The target is the endoribonuclease YbeY from Clostridia: MRIRGARALRDREAERLIRRAAHAALTALALPYEAVVEITLVDDEEIQKANARFRGKDKPTDVLSFPMLQFYRGGYDGDLQRELDCEEGLLPLGDMLINVDRARAQGRELGHGFARECAYLTVHSVLHLAGYDHEDEGEEKRAMREKEEEVLGALGLPRA

The starting binder is a 64-residue minibinder: VDWKHLTDDQMVVQRALKRRIKRARRRFRRDRGGLDAYLDALAAFYAFADAAGVDPGDPPNLNK

Co-folded model of the target and the binder:
Amino acid sequence: MRIRGARALRDREAERLIRRAAHAALTALALPYEAVVEITLVDDEEIQKANARFRGKDKPTDVLSFPMLQFYRGGYDGDLQRELDCEEGLLPLGDMLINVDRARAQGRELGHGFARECAYLTVHSVLHLAGYDHEDEGEEKRAMREKEEEVLGALGLPRA
Amino acid sequence: VDWKHLTDDQMVVQRALKRRIKRARRRFRRDRGGLDAYLDALAAFYAFADAAGVDPGDPPNLNK
């Protein structure tokens, strides 16, 4: 499993937790090939531009995910071997943008700090790249929440 | 529909769009001067998916 990005924040705790969070989430998906996720840390202005472009909402948000593959709740209907990158043989799940300004504010508001907030957003986004969805009130939201708690529990980062 | 229904010609285009994303992402991470190029590369990829009949849902479909 490969985690690329988490560009220098000069915060070793946050970088370590983001990598651990992504690794734990990818491990919990039990994919048959080595996967890669692309993590880029952005600010309010940068993510607002992306949010306007892709969701038609000209305002900041906490994270944006850009799936490269059409998973449904960790499953893929098709031949994953065909989706491997021909140069590296990795399964490219997609990109995520994490808003560090919102992570700092939320970490303060929730009392658990910036690094843990980044880790929570990372797990959340990896599950979104794998086709989990929480916008539906029913079973899909429960399934994502349960998977998210499994991963956070394995990290030793249960929600308060 | 999903990626498994792409023709050979569509697969060539898909790979080129993925490479464009890769280059633009690297530039943006390095110096921040390439945000628009990075978003354009992502947008082109999703526009291609839509035109090819692949339904990814909302392109950034998993945030609050």
């Amino acid at each position: 499993m490969r985690i690329r990005g988490a560009r220098a924040l000069r915060d070793r705790e946050a970088e370590r937790l983001i990598r651990r969070a992504a690794h734990a989430a990818l491990t919990a998906l039990a994919l048959p090939y080595e996967a890669v996720v692309e993590i880029t840390l952005v600010d309010d202005e940068e993510i607002q531009k992306a949010n306007a472009r892709f969701r038609g909402k000209d305002k900041p948000t906490d994270v944006l995910s850009f799936p490269m593959l059409q998973f449904y709740r960790g499953g893929y209907d098709g031949d994953l071997q065909r989706e491997l990158d021909c140069e590296e043989g990795l399964l490219p799940l997609g990109d995520m943008l994490i808003n560090v300004d919102r992570a700092r504010a939320q970490g303060r508001e929730l009392g658990h700090g910036f690094a843990r907030e980044c880790a929570y957003l990372t797990v959340h986004s990896v599950l979104h790249l794998a086709g989990y969805d929480h916008e539906d009130e029913g079973e899909e939201k429960r399934a994502m929440r349960e998977k998210e708690e499994e991963v956070l529990g394995a990290l030793g980062l249960p929600r308060a | 529909v999903d990626w498994k229904h792409l023709t050979d010609d569509q697969m060539v285009v898909q790979r080129a769009l993925k490479r464009r994303i890769k280059r633009a992402r690297r530039r943006f991470r390095r110096d921040r001067g390439g945000l628009d190029a990075y978003l354009d590369a992502l947008a082109a990829f999703y526009a291609f998916a839509d035109a090819a009949g692949v339904d990814p849902g909302d392109p950034p479909n998993l945030n609050k």

The binder's two helices lie across a target surface made of strands (Glu38, Thr40, Asp95, Leu97), a helix running through Glu46 and Phe54, and the stretch from Ser65 to Leu69. Its tail reaches the target's His128. All structures and binding outcomes here are computed, and none is measured. Substituted residues are always the binder's, and the partners they touch are the target's. The parent sequence is the best design so far.

Is a variant with phenylalanine 45 to tryptophan, proline 59 to valine and proline 60 to aspartate worth ordering? Phe45 rests on Met68, Pro59 grazes the target, and Pro60 lies against Phe54 and Phe66.

Result: Predicted binding is about the same, so the parent stays. Trp45 keeps Met68, Val59 takes over the phenylalanines, and Asp60 hydrogen-bonds to His134 and the Ser65 backbone. Losses elsewhere may offset these gains.

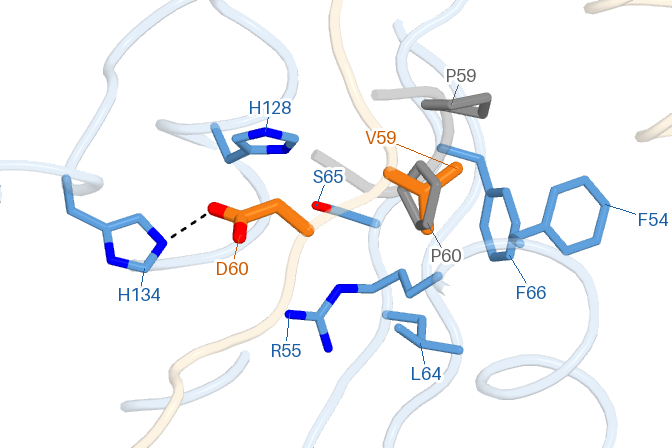
Proline 60 to aspartate and proline 59 to valine near target Phe54, Ser65 and His134, with old side chains gray, new ones orange and target residues blue. Only one of the repeated predictions is pictured each time, with dashes for its possible hydrogen bonds; the text follows the consensus of the predictions, so the two can differ.

Do lysine 4 to tyrosine, phenylalanine 28 to tyrosine and tyrosine 46 to isoleucine help or hurt? Lys4 pairs with Asp77, and Phe28 covers Thr40, Val42 and Glu46. Tyr46 contacts Phe66 and Pro67, hydrogen-bonding to their backbone.

Result: Neither, in the prediction, and the parent stays. Tyr4 meets Gln70, Ile46 meets Phe54, and Tyr28 keeps a ring on Thr40 while bonding to Arg7 and Glu46. The binder's Tyr46 hydrogen bonds appear dispensable.

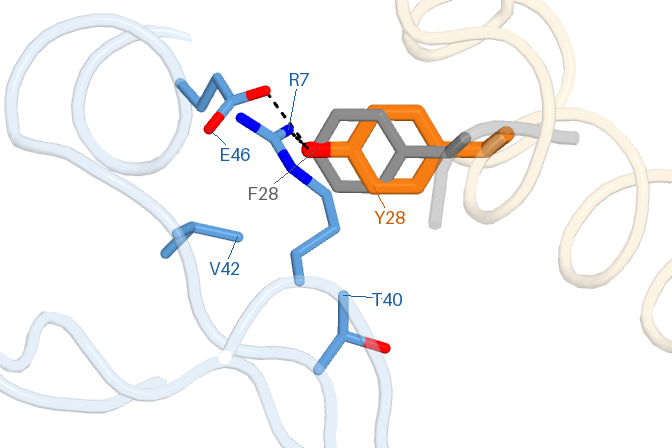
Phenylalanine 28 to tyrosine beside target Arg7, Thr40, Val42 and Glu46.

Do tryptophan 3 to threonine, lysine 4 to arginine and leucine 39 to asparagine compromise binding? Trp3 holds Met68 and Leu69, Lys4 pairs with Asp77, and Leu39, in the second helix, nestles against Lys49, Ala50 and Phe54.

Result: Yes, predicted binding falls sharply, and the variant is dropped. Thr3 makes little contact, Arg4 meets Gly78, and Asn39 retains only Phe54. A polar amide probably suits this greasy patch poorly, though the other substitutions may contribute.

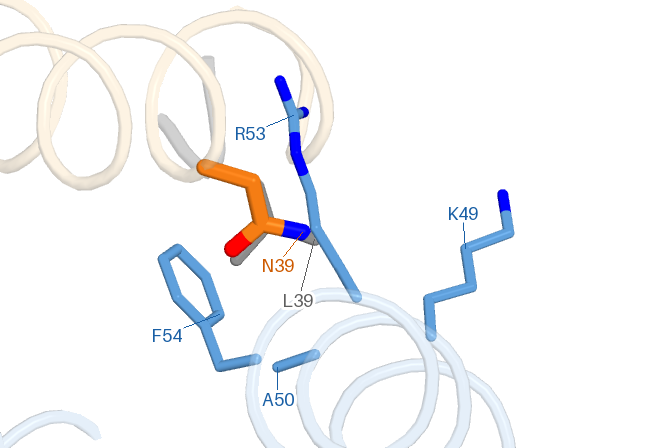
Leucine 39 to asparagine beside target Lys49, Ala50 and Phe54.

Would arginine 32 to histidine, phenylalanine 45 to asparagine and proline 59 to valine bind better or worse? Arg32 pairs with Glu46 near the like-charged Arg7, Phe45 touches Met68, and Pro59 sits loosely.

Result: Modelled binding is similar, and the parent stays. His32 hydrogen-bonds to Arg7 and Glu46, perhaps compensating for the salt bridge. Asn45 and Val59 only brush the target, suggesting that position 45 bears little load.

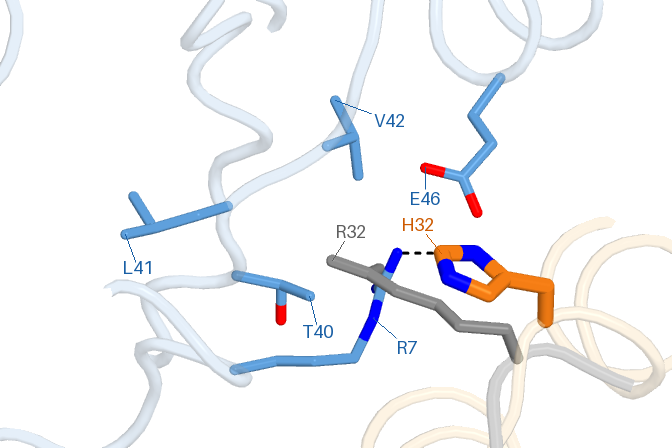
Arginine 32 to histidine near target Arg7 and Glu46.

Do lysine 4 to methionine, proline 60 to leucine and lysine 64 to glutamate help or hurt? Lys4 pairs with Asp77, Pro60 touches Phe54 and Phe66, and Lys64 is nearly free.

Result: Neither is predicted, so the parent stays. Met4 lies near Arg82, and Glu64 finds no lasting partner. Leu60 reaches His128 and bonds to the Ser65 backbone, without evident net benefit.

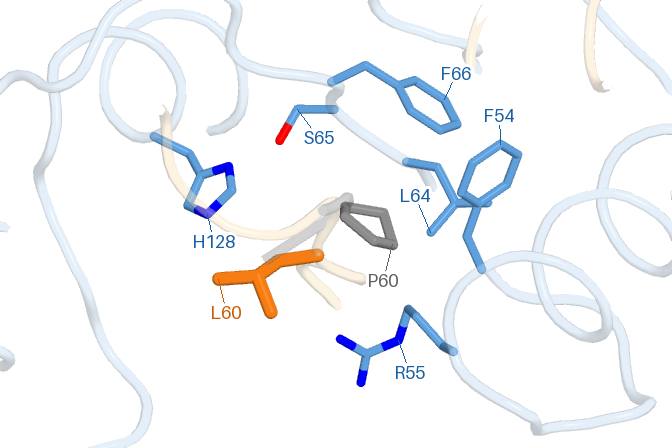
Proline 60 to leucine among target Phe54, Ser65, Phe66 and His128.

Do isoleucine 21 to histidine, phenylalanine 28 to lysine and aspartate 40 to tyrosine compromise binding? Ile21 touches Met68, Phe28 covers Thr40, Val42 and Glu46, and Asp40 pairs with Arg53.

Result: Yes, predicted binding is far worse, and the parent stays. The binder has no reliable placement, so new contacts cannot be read. Losing the ring at 28 is one plausible cause.

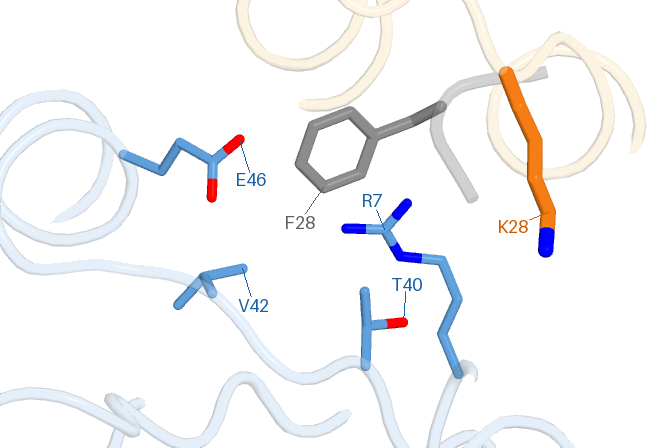
Phenylalanine 28 to lysine, overlaid on the parent's pose near target Thr40, Val42 and Glu46.

Is leucine 39 to glycine, with phenylalanine 45 to leucine and tyrosine 46 to methionine, worth ordering? Leu39 fills the patch by Ala50 and Phe54, Phe45 touches Met68, and Tyr46 holds Phe66 and Pro67.

Result: No, predicted binding drops steeply, and the parent stays. The binder shifts. Leu45 keeps Met68 and Met46 meets Phe54 and Phe66, but Gly39 has no side chain to fill its patch, the likeliest cost.

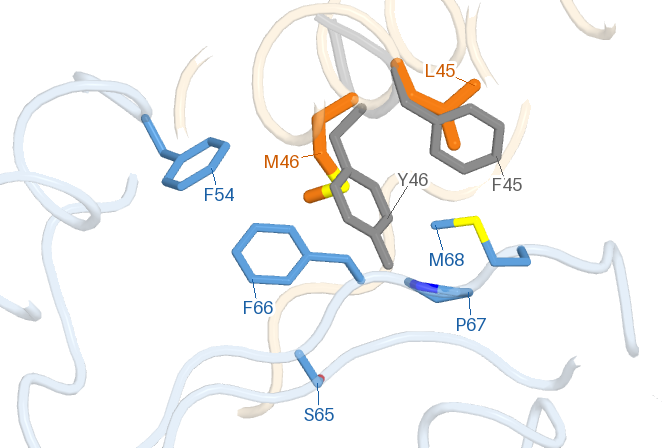
Tyrosine 46 to methionine and phenylalanine 45 to leucine, superposed near target Phe54, Phe66 and Met68.

Do arginine 29 to glycine, leucine 35 to aspartate and leucine 42 to lysine help or hurt? Arg29 bonds to Arg4, Glu38, Ile39 and Thr40. Leu35 leans on Glu46 and Lys49, and Leu42 on Phe54 and Phe66.

Result: They hurt greatly in the prediction and are discarded. The binder moves, and Gly29 loses those bonds. Asp35 faces the like-charged Glu46, while Lys42 brings charge against the phenylalanines, although it reaches Asp95. Both are plausible penalties.

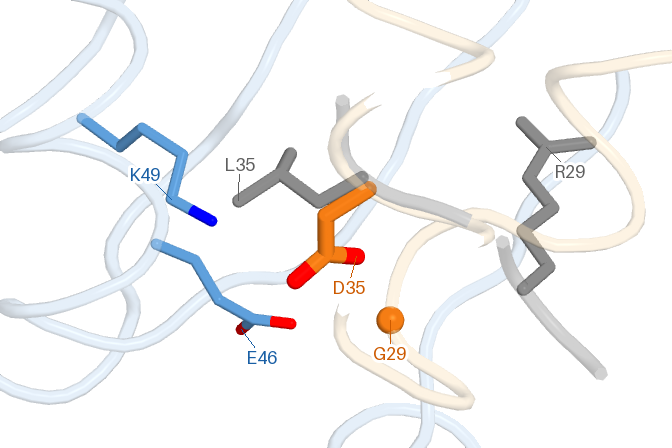
Arginine 29 to glycine and leucine 35 to aspartate, superposed near target Glu46 and Lys49.

Do phenylalanine 28 to glutamate, arginine 29 to asparagine and aspartate 40 to leucine compromise binding? Phe28 and Arg29 grip the strand around Thr40, and Asp40 pairs with Arg53.

Result: Yes, modelled binding is worse, and the parent stays. Glu28 loses hold, Asn29 only leans on Arg4, and Leu40 skims Arg53. The missing ring or salt bridges could each be responsible.

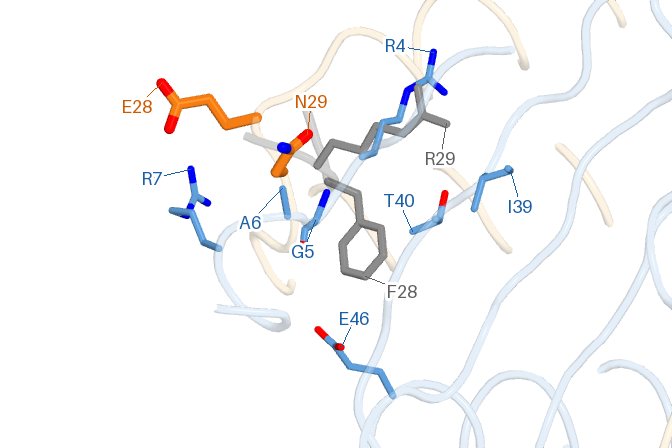
Arginine 29 to asparagine and phenylalanine 28 to glutamate near target Arg4, Thr40 and Glu46.

Would tyrosine 38 to threonine, proline 59 to tyrosine and lysine 64 to histidine bind better or worse? Tyr38 hydrogen-bonds to Asp95 and rests on Leu97, while the others make only glancing contact.

Result: Worse, by prediction, so the parent stays. Tyr59 gains Phe54 and His64 remains loose. Thr38 hardly reaches Asp95 and is probably too short to replace tyrosine.

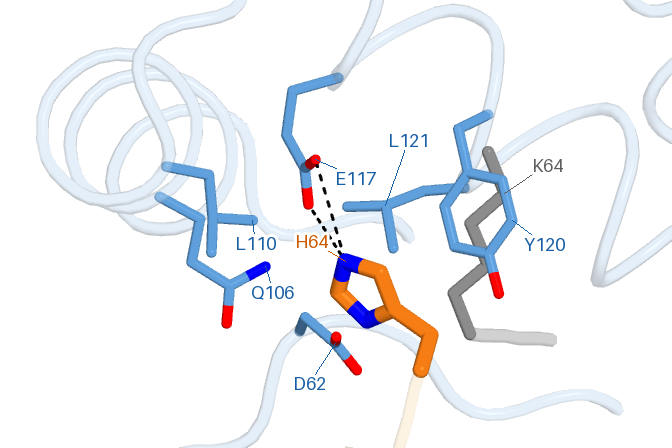
Lysine 64 to histidine, superposed near target Asp62, Gln106 and Tyr120.

Do arginine 25 to lysine, tyrosine 46 to phenylalanine and lysine 64 to arginine help or hurt? Arg25 bridges Glu38 and Asp95, Tyr46 holds Phe66 and Pro67, and Lys64 is nearly free.

Result: They hurt predicted binding, and the parent stays. Lys25 keeps its salt bridges, Phe46 keeps the packing without the hydrogen bonds, and Arg64 pairs with Asp133. The binder's Arg29 lets go of Ile39 and Thr40, but the contacts offer no clear explanation.

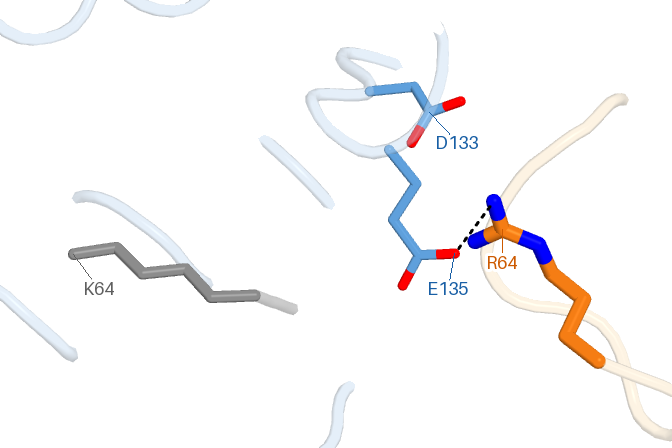
Lysine 64 to arginine, superposed near target Asp133 and Glu135.

Do arginine 29 to glutamate, proline 56 to leucine and lysine 64 to arginine compromise binding? Arg29 bonds around Glu38 and Thr40, while the other two scarcely engage.

Result: No, the variant is predicted to match the parent, which stays. Glu29 leans on Arg4, Leu56 meets Leu69, and Arg64 is loose. Arg29's network thus seems replaceable, which points to the other substitutions in earlier variants that removed it.

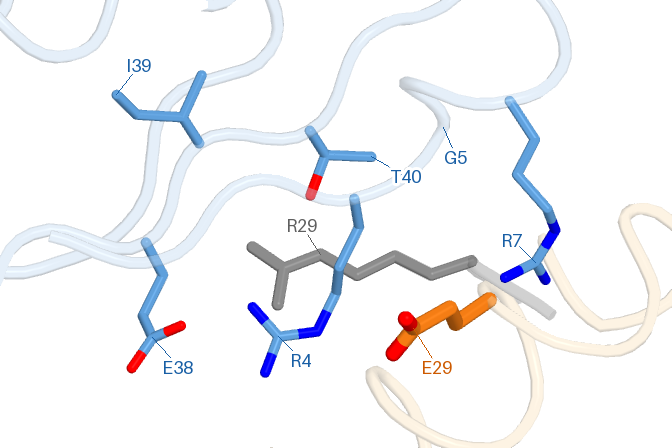
Arginine 29 to glutamate near target Arg4, Glu38 and Thr40.

Is a variant with leucine 42 to isoleucine, alanine 43 to phenylalanine and leucine 62 to valine worth ordering? Leu42 touches Phe54 and Phe66, Ala43 touches Phe54, and Leu62 touches His128.

Result: Expected binding is about level, so the parent stays. Ile42 keeps both rings, Phe43 adds Arg53, and Val62 moves to Asp62, Val63 and His124. Preserving nonpolar character probably preserves the fit.

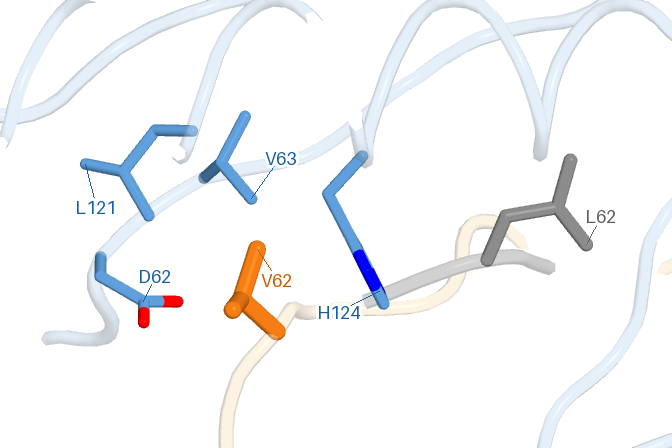
Leucine 62 to valine, superposed near target Asp62, Val63 and His124.

Do aspartate 2 to glutamate, leucine 39 to glutamate and phenylalanine 45 to tyrosine help or hurt? Asp2 sits near the like-charged Asp77, Leu39 fills the Ala50 patch, and Phe45 touches Met68.

Result: They hurt badly in the model, and the parent stays. Glu2 remains near Asp77, and Tyr45 adds a hydrogen bond to Met68. Glu39 pairs with Arg53, but that probably cannot repay burying a charge against Ala50 and Phe54.

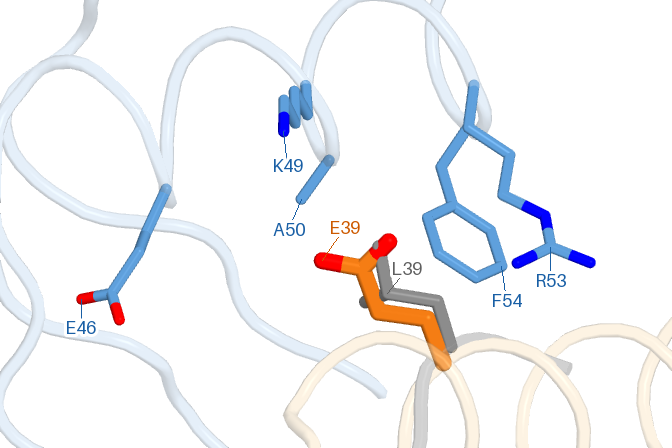
Leucine 39 to glutamate beside target Ala50, Arg53 and Phe54.

Do isoleucine 21 to arginine, aspartate 36 to tyrosine and tyrosine 46 to phenylalanine compromise binding? Ile21 touches Met68, Asp36 pairs with Lys49, and Tyr46 holds Phe66 and Pro67.

Result: No, predicted binding is comparable, and the parent stays. Arg21 takes Asp95 from the binder's Arg25, Tyr36 leans on Lys49, and Phe46 extends to Met68. With Phe46 tolerated here and Arg64 earlier, suspicion for their shared decline falls on Lys25, without proof.

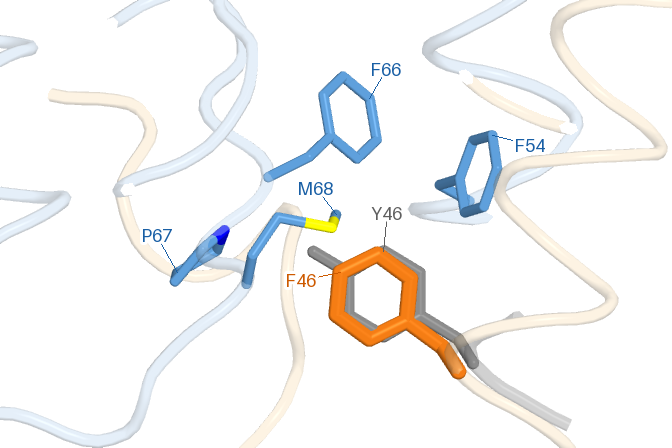
Tyrosine 46 to phenylalanine beside target Phe66, Pro67 and Met68.

Would tyrosine 38 to asparagine, leucine 39 to tryptophan and alanine 43 to tyrosine bind better or worse? Tyr38 holds Asp95 and Leu97, while Leu39 and Ala43 share Phe54.

Result: Far worse, by prediction, so the parent stays. No dependable pose emerges. Tryptophan may overfill the leucine's space, and asparagine may be too short at 38.

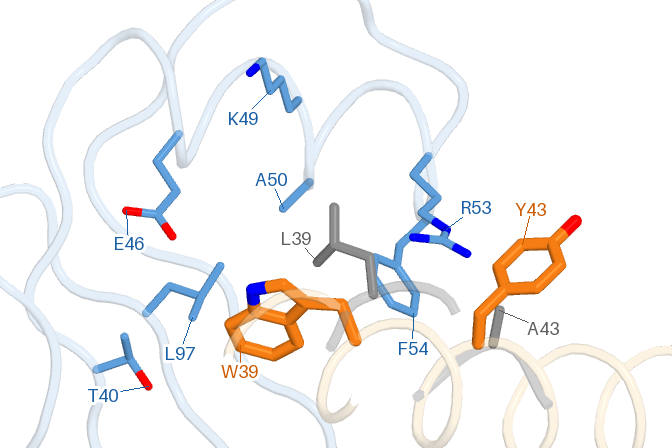
Leucine 39 to tryptophan and alanine 43 to tyrosine near target Ala50, Arg53 and Phe54.

Do lysine 18 to arginine, alanine 49 to methionine and proline 60 to tyrosine help or hurt? Lys18, in the first helix, grazes Glu83. Ala49 has no partner, and Pro60 touches Phe54 and Phe66.

Result: They help predicted binding, and this variant becomes the parent sequence. Arg18 pairs with Glu83, bonds to the Met68 backbone and rests on Pro92, while Met49 stays free. Tyr60 bonds to Ser65 and His134 and lies against His128 and Glu135. Asp60 and Leu60 also reached Ser65 without a gain, so the ring or Arg18 may matter more, though neither is isolated.

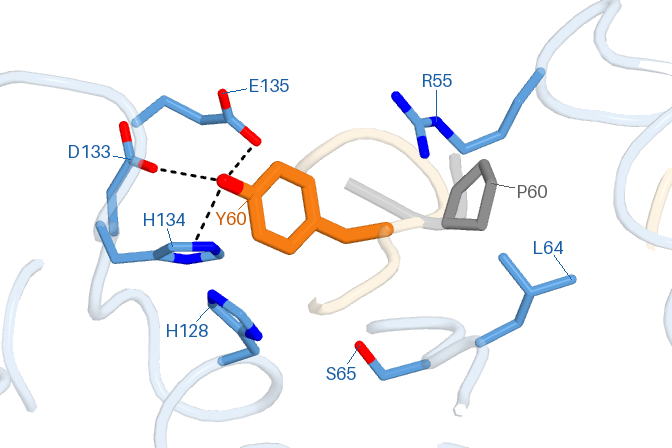
Proline 60 to tyrosine near target Ser65, His128, His134 and Glu135.

Do tyrosine 46 to arginine, proline 56 to leucine and leucine 62 to proline compromise binding? In this parent, Tyr46 holds Phe66 and Pro67, Pro56 lies along Pro67 to Leu69, and Leu62 contacts Val63, Leu121, His124 and His134.

Result: No, predicted binding improves, and all three are kept. Arg46 leans on Phe54, Leu56 meets Leu69 and Gln70, and Pro62 skims the histidines. The binder's Tyr60 gives up His128 and its backbone pairing with Ser65. The tail may settle better overall, but the contacts do not explain the gain.

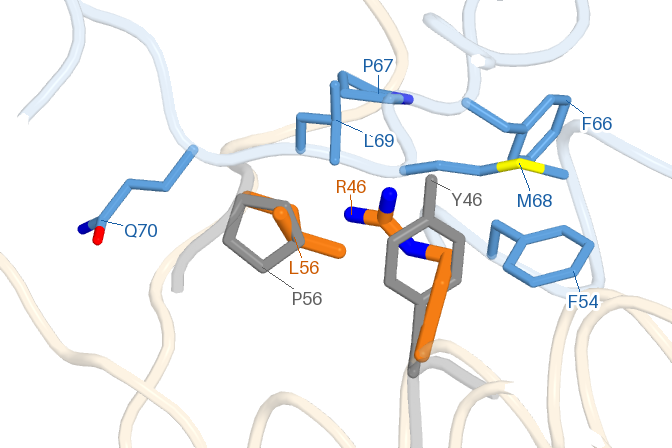
Proline 56 to leucine and tyrosine 46 to arginine near target Phe54, Leu69 and Gln70.

This variant is the overall best, with a confidently modelled interface and far better predicted binding than the start. It carries Arg18, Arg46, Met49, Leu56, Tyr60 and Pro62: VDWKHLTDDQMVVQRALRRRIKRARRRFRRDRGGLDAYLDALAAFRAFMDAAGVDLGDPYNPNK

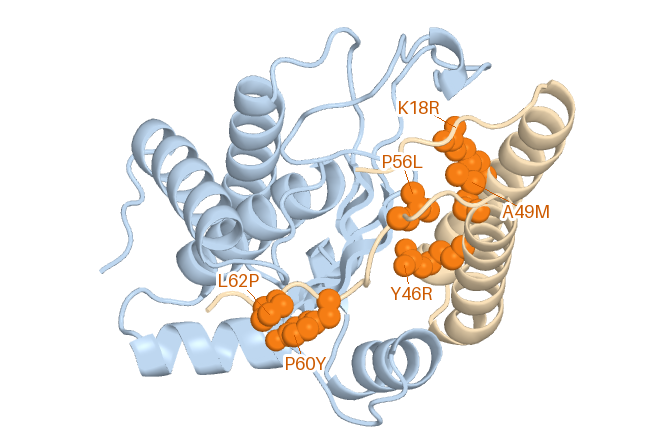
The final complex, with the target pale blue, the binder pale orange and side chains that differ from the start as orange spheres.

The predictions favor a nonpolar core on the target's Ala50, Phe54 and Phe66, supplied by leucine at binder position 39 and leucine or isoleucine at 42. Around it they favor an aromatic ring at 28 over Thr40, tyrosine at 38 reaching Asp95 and Leu97, and arginines at 18 and 25 facing the target's acidic Glu83, Glu38 and Asp95. In the tail, the best design places Leu56 on Leu69 and Tyr60 on Arg55 and Leu64. Binder positions 29, 45 and 46 appear more forgiving.

The predictions disfavor polar, charged, tiny or bulky replacements at 39, charge at 28 or 42, an acid at 35 beside the target's Glu46, and short side chains at 38. Because substitutions always come in groups here, each preference is an inference, and the one for Leu39 is the best supported.